Client: The target is an antitoxin from Actinomycetes, with this sequence: MTAITATEARKNLFGLVSQVNKDHTIVEIVSKNGNAVLLSKDDYDSIMETAYLLSSPANARRLFRSLEATRRGEYTERELIE

The starting minibinder is: SKHPPLPKAEEKNFYLGIGDAARKFAGRPSRVDLRDYRAFERTGKPGPAFKQLLSVMYAIEDQ

Here is the predicted structure of the unmutated complex.
């Protein structure tokens, strides 16, 4: 992860926004008052959706069971149809 | 590798299972379910939300 100072981030803000959206990277911004990260909205939303789906033990177990069933080639009409 | 790519037919089944789980858990469509599935059908490549979820699930399995 690339780290830059808040002064450098301010100087290059538009370029950094373009970079994180284009490259799907995370940039750390370092300052005396605390550190921050810059990442694309799409990457943020993907991370948050993953955390959301796995935050419930019951739902996490369901997802892992579904992954295992997929690996075994199991097909049921109920599981295949939305 | 520890986690080879899923075959396309099996990947489709897992997409559908994620969508069902999200509806039952949250009462809403997941970004992984409908949007990523449509992108997968169009391009043959998994979408970013699906990749992120699967990557984390694999990391949990490796513990």
């Amino acid at each position: 992860m690339t780290a830059i100072t808040a002064t450098e981030a301010r100087k290059n803000l538009f370029g950094l926004v373009s970079q994180v959206n284009k490259d799907h990277t995370i940039v750390e911004i370092v300052s005396k008052n605390g550190n921050a990260v810059l990442l694309s909205k799409d990457d943020y939303d993907s991370i948050m959706e993953t955390a959301y789906l796995l935050s419930s033990p019951a739902n996490a177990r369901r997802l892992f069971r579904s992954l295992e069933a997929t690996r075994r080639g199991e097909y049921t009409e109920r599981e295949l149809i939305e | 590798s520890k986690h080879p790519p899923l075959p396309k037919a099996e990947e489709k089944n897992f997409y559908l299972g994620i969508g069902d789980a999200a509806r039952k858990f949250a009462g809403r469509p997941s970004r992984v379910d409908l949007r990523d599935y449509r992108a997968f059908e169009r391009t043959g490549k998994p979408g970013p939300a699906f990749k992120q979820l699967l990557s984390v699930m694999y990391a949990i399995e490796d513990q």

Consultant: Every structure and outcome here comes from comparing computer predictions, not from measurement.

Client: Say we engineer F14→W + R28→Q into the starting binder. Gain, loss, or no real change in binding?

Consultant: A large predicted loss. In the start, our current lead, F14 on helix 1 rests against target S66 and L67, while loop residue R28 forms a salt bridge with target E49 and touches Y52. Tryptophan adds bulk and glutamine removes the charge. Either could matter, but the mutant has no reliable pose to inspect.

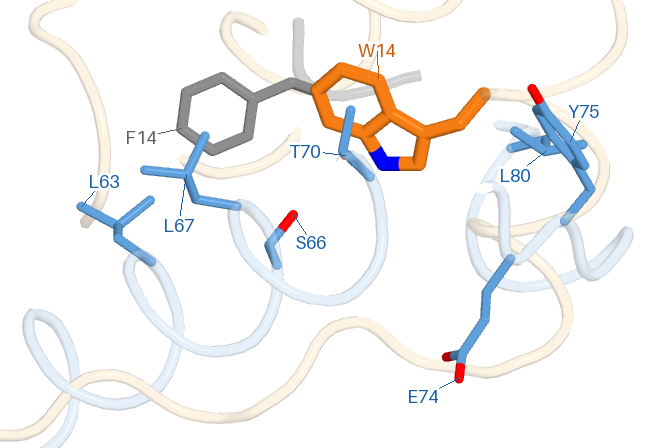
F14→W overlaid on the lead's pose, with the old side chain gray, the new one orange, and target residues including S66 and L67 blue. Here and below, any dashes link polar atoms that lie close in one sampled model; a bond that most other predictions lack is treated as absent in the text.

Client: If we introduce E10→R + E61→D, should we expect the binder to improve?

Consultant: No, expect a steep decline. Binder E10, on helix 1, lies against target T70 and Y75. Binder E61, on helix 3, touches target F64 and pairs with R71. Arginine reverses the first charge, and the shorter aspartate may not reach its partners, though neither effect is tested alone.

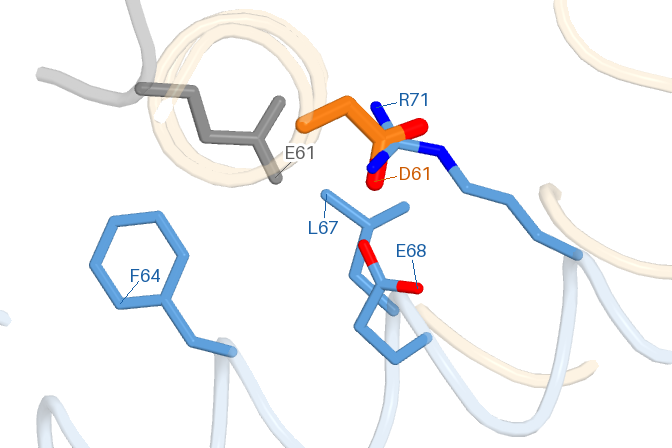
E61→D overlaid on the lead's pose, near target F64, E68 and R71.

Client: How does F14→S + A22→W alter the way the binder recognises the target?

Consultant: Predicted recognition worsens greatly. Serine removes the ring that meets target S66 and L67, while tryptophan enlarges a helix 1 residue that only grazes target L53. A cavity at one site or crowding at the other is plausible.

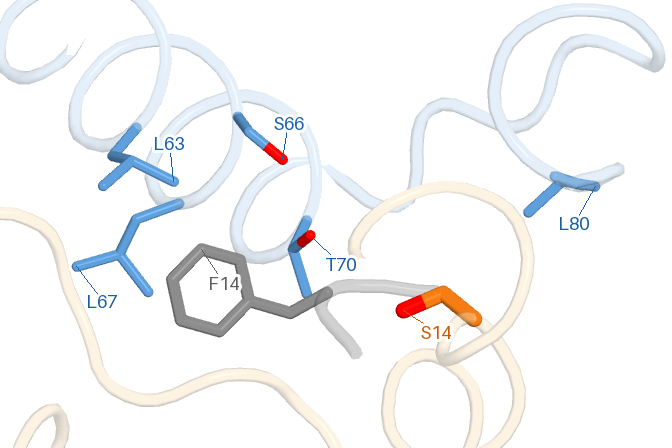
F14→S overlaid on the lead's pose, near target L63, S66 and L67.

Client: Would A21→L + A26→W help or hurt the interaction?

Consultant: Hurt, and badly, in the prediction. Both alanines are on helix 1, with A21 against target R62 and L63, and A26 against target Y52. Where a methyl group already reaches the target, there may be little room for more.

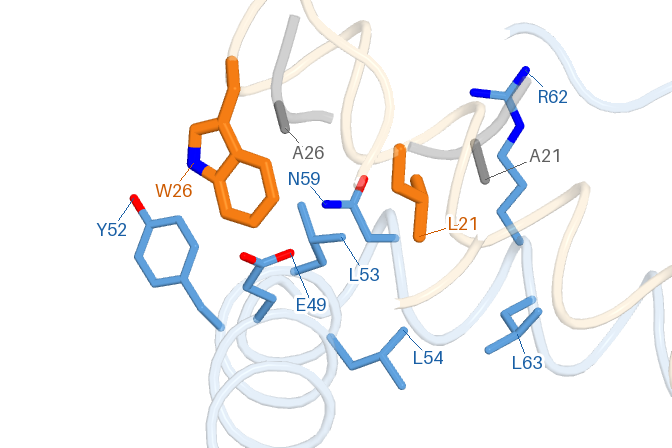
A21→L + A26→W, with target Y52, R62 and L63.

Client: Is the Q52→V + L54→Y mutant an improvement over the current lead?

Consultant: No, it's a long step backward in modelled binding. On helix 3, Q52 meets target S46 and I47, and binder L54 meets target L67. Valine is shorter and less suited to a helix, while tyrosine is bulkier and more polar than leucine. Either might spoil the fit.

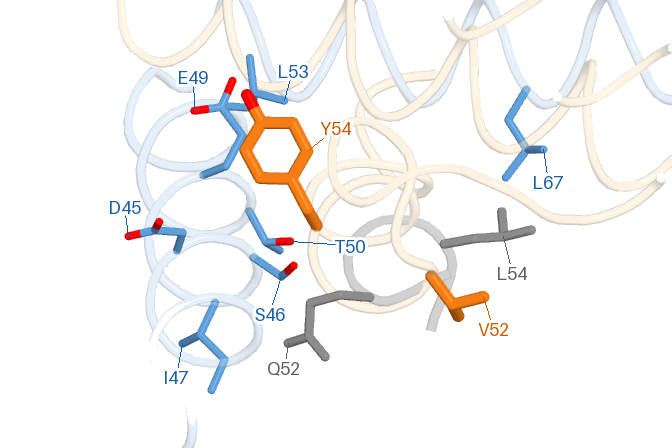
Q52→V + L54→Y overlaid on the lead's pose, near target S46, I47 and L67.

Client: Say we put in D33→F alone. Gain, loss, or no real change?

Consultant: A large computed loss. Binder D33, on helix 2, has no consistent contact with the target in this lead, and the mutant cannot be placed with confidence. The contacts don't explain this result.

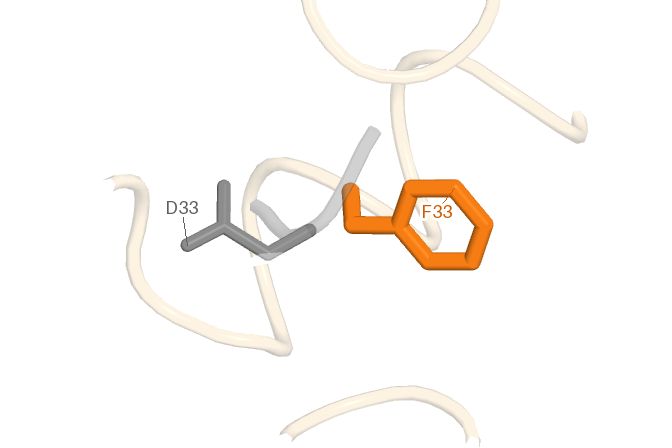
D33→F overlaid on the lead's pose, with no target residue close enough to draw.

Client: With F14→I + R28→T, should we expect an improvement?

Consultant: No, expect a sharp decline. Isoleucine keeps binder position 14 hydrophobic, but offers target S66 and L67 a branched chain in place of a flat ring. Threonine cannot replace arginine's salt bridge to target E49. The cost could lie in shape, charge or both.

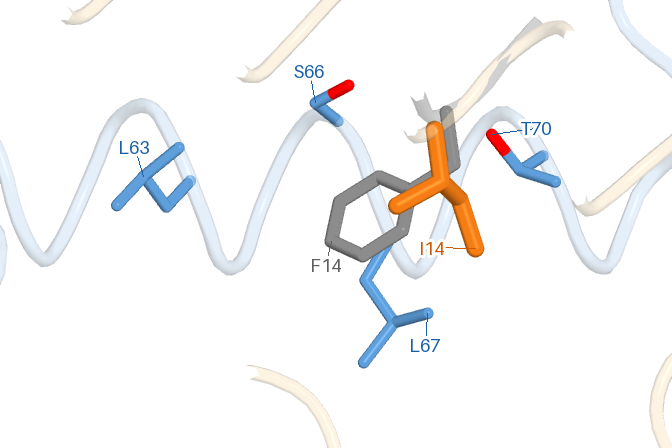
F14→I overlaid on the lead's pose, near target S66, L67 and T70.

Client: How does E10→Y alter recognition?

Consultant: It is predicted to worsen greatly, and here one mutation is responsible. Glutamate lies against target T70 and Y75, and a rigid aromatic ring may fit there less well than a flexible acidic chain. Without a trustworthy pose for the mutant, that remains an inference.

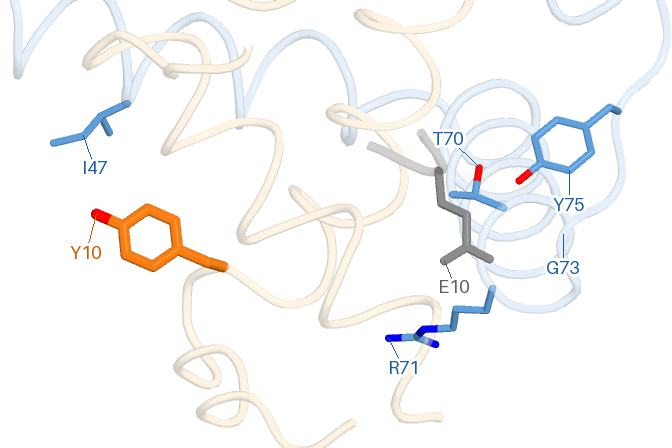
E10→Y overlaid on the lead's pose, near target T70, R71 and Y75.

Client: Would L16→Y + A21→W help or hurt?

Consultant: It is expected to hurt a great deal. Binder L16, on helix 1, makes a hydrophobic contact with target L80, and A21 sits against target R62 and L63. Both mutants that enlarge A21 fare poorly, which fits a tight site, but each carries a second mutation.

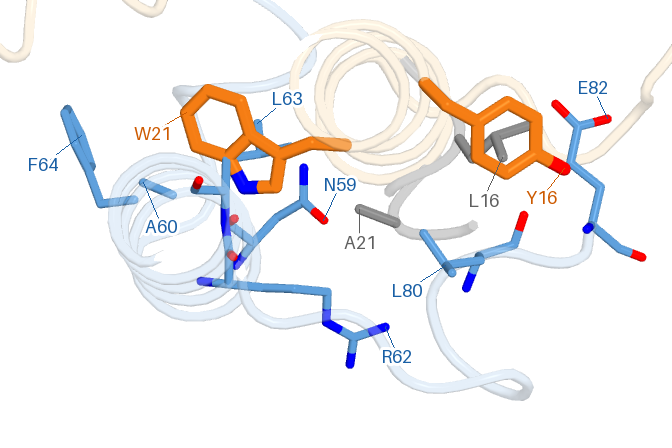
L16→Y + A21→W overlaid on the lead's pose, near target R62, L63 and L80.

Client: Is L16→Q + K24→E an improvement over the current lead?

Consultant: No, it's a predicted step backward, though a smaller one. Binder K24, on helix 1, touches target R62 and lies near R78, both positive, so glutamate looks electrostatically suitable. But glutamine puts a polar group where leucine meets target L80, which may outweigh any benefit. The mutant's own contacts are uncertain.

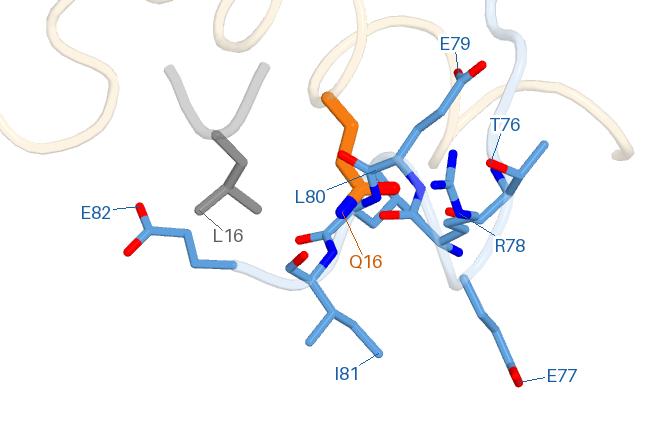
L16→Q overlaid on the lead's pose, near target R78 and L80.

Client: Say we engineer in F14→Y + Y58→E. Gain, loss, or no real change?

Consultant: A heavy loss in predicted binding. Binder F14 and Y58 both touch target L67, from helices 1 and 3 respectively. The mutations would bring a hydroxyl and a negative charge toward that leucine, and neither is a natural partner for it.

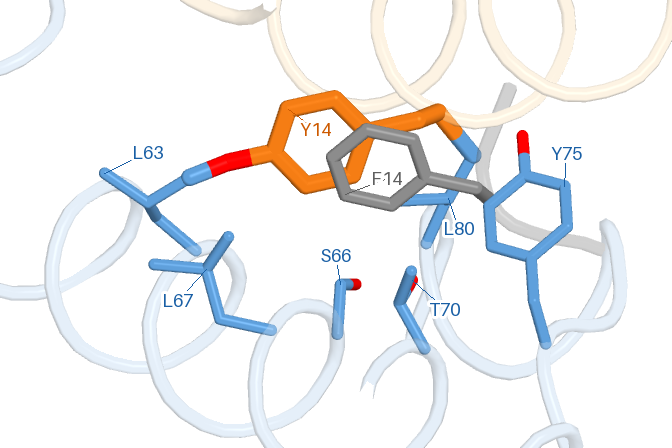
F14→Y, with target S66, L67 and Y75.

Client: If we introduce R28→E + L53→V, should the binder improve?

Consultant: No, expect a large decline. Glutamate could turn the attraction to target E49 into repulsion. Binder L53, on helix 3, nestles against target T50 and L54, with a backbone hydrogen bond to T50, and valine has less reach. Every mutant at binder R28 fares badly, but none isolates it.

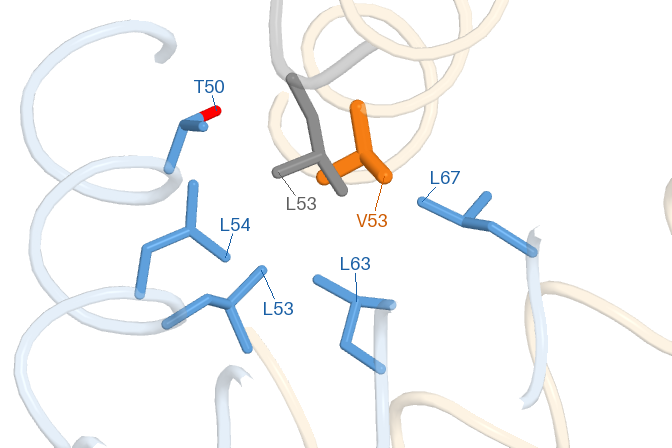
L53→V, with target T50, L54 and L63.

Client: How does F14→Y by itself alter recognition?

Consultant: Modelled recognition worsens greatly. One added hydroxyl is enough, so the earlier pair needs no contribution from Y58→E to explain its result. The site beside target S66 and L67 may lack either room or a hydrogen-bond partner for that group, though no dependable pose confirms this.

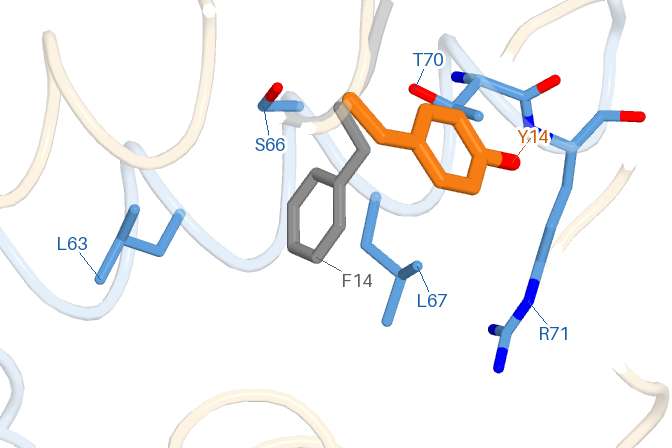
F14→Y overlaid on the lead's pose, near target L63, S66 and L67.

Client: Would E10→Q + Q52→H help or hurt?

Consultant: Hurt, by the prediction, though less than most so far. Glutamine keeps roughly glutamate's shape beside target T70 and Y75 but drops its charge. Histidine puts a ring where a flexible amide meets target S46 and I47. These fairly conservative swaps may account for the milder decline.

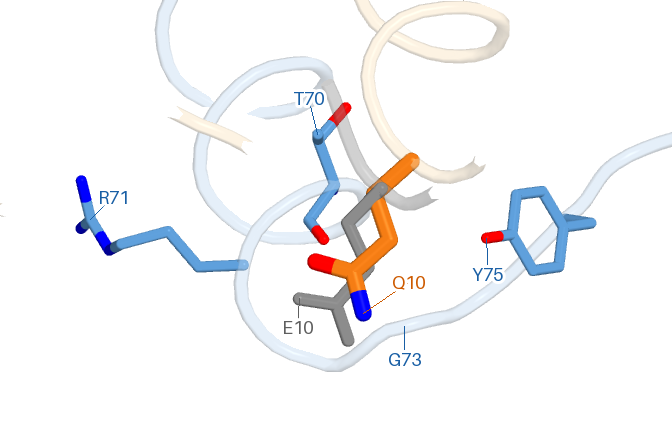
E10→Q, with target T70, R71 and Y75.

Client: Is H3→E + Q52→M an improvement over the current lead?

Consultant: No, it's computed to be far worse, so the start remains the lead. Binder H3, in a loop, only brushes target R71. Methionine removes the polar tip of binder Q52 beside target S46 and I47. Three different replacements of Q52 now accompany losses, suggesting that glutamine suits the site, although none is made alone.

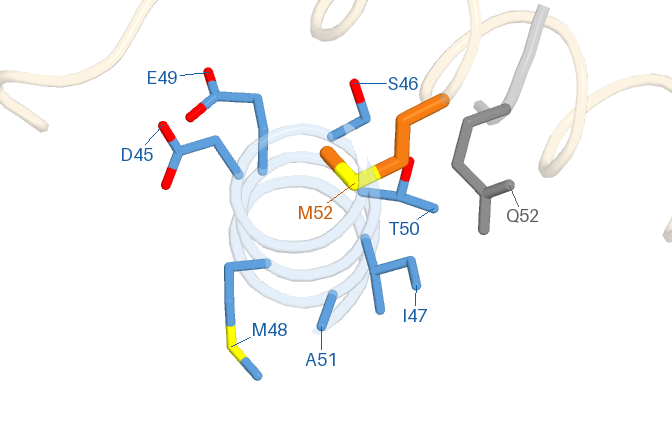
Q52→M overlaid on the lead's pose, near target S46, I47 and T50.

Client: Say we engineer in P7→S + G19→I. Gain, loss, or no real change?

Consultant: A large predicted gain, and this mutant becomes the current lead. Neither binder position holds a steady target contact before or after, but elsewhere binder N13 gains a hydrogen bond to target T70. Position 7 is in a loop and 19 is in helix 1, so replacing a flexible glycine may steady that helix. The direct contacts don't explain the gain, and neither mutation can take sole credit.

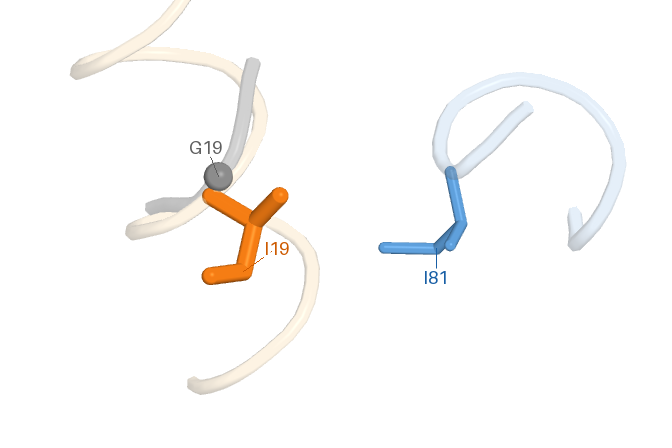
G19→I, with target I81.

Client: If we introduce D33→F into this lead, should we expect it to improve?

Consultant: Yes, improvement is expected, and the mutation is carried forward with the previous two. In this background, binder D33 lies against target E49, placing two negative charges together. Phenylalanine keeps that contact, removes the like charge and also reaches the hydrophobic target L53.

The same mutation is strongly unfavorable in the start, where position 33 has no steady partner. Its benefit probably depends on helix 2 already lying against the target.

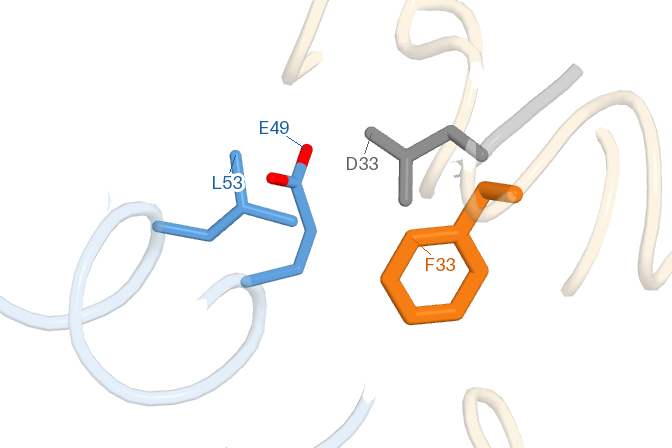
D33→F, with target E49 and L53.

Client: How does L53→Q + V56→I alter recognition?

Consultant: Predicted recognition is essentially unchanged, so the current lead stays. On helix 3, binder Q53 still touches and hydrogen-bonds to target T50, but loses leucine's contacts with target L54 and L63. Binder I56 likewise keeps target T50 and loses L54.

Elsewhere, binder A49 lets go of target S46, and binder Q52 of target T50. Binder K12 gains a salt bridge to target E79 and binder F14 reaches target T70, while binder K24 approaches the like-charged target R62. The gains and losses may roughly cancel.

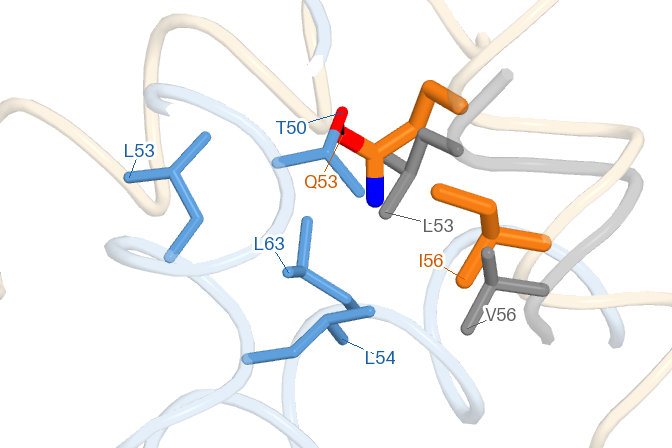
L53→Q + V56→I, with target T50, L54 and L63.

Client: Which design ranks best overall?

Consultant: The one carrying P7→S + G19→I + D33→F, which has a confidently modelled interface and is predicted to bind far better than the start: SKHPPLSKAEEKNFYLGIIDAARKFAGRPSRVFLRDYRAFERTGKPGPAFKQLLSVMYAIEDQ

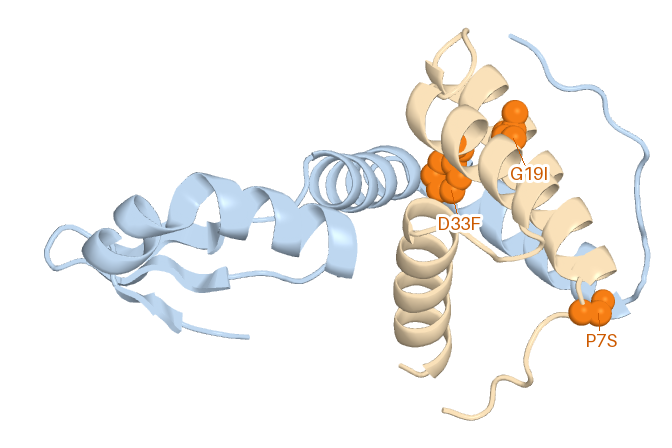
The whole final complex, with the target pale blue, the binder pale orange, and the side chains from P7→S + G19→I + D33→F as orange spheres.

Client: What does this target want from a binder?

Consultant: The predictions favor hydrophobic cover for target L54, L63, F64 and L67, supplied by binder F14 and I18 on helix 1 and L53, L54, V56, M57 and I60 on helix 3. In the final model, binder L16, I19, L34 and Y37 also gather around target L80. Polar links complete the interface, from binder N13 to target T70, S30 to E49, R35 to D42 and E61 to R71.

On the binder, they favor phenylalanine at 14, glutamate at 10, and serine at 7 together with isoleucine at 19. With that pair present, they prefer phenylalanine to aspartate at 33. Paired mutations suggest, less firmly, keeping a small residue at 21, leucine at 16, arginine at 28 and glutamine at 52. They argue against tyrosine at 10 or 14, against an acid beside target E49, and against assuming that a mutation behaves alike in every background.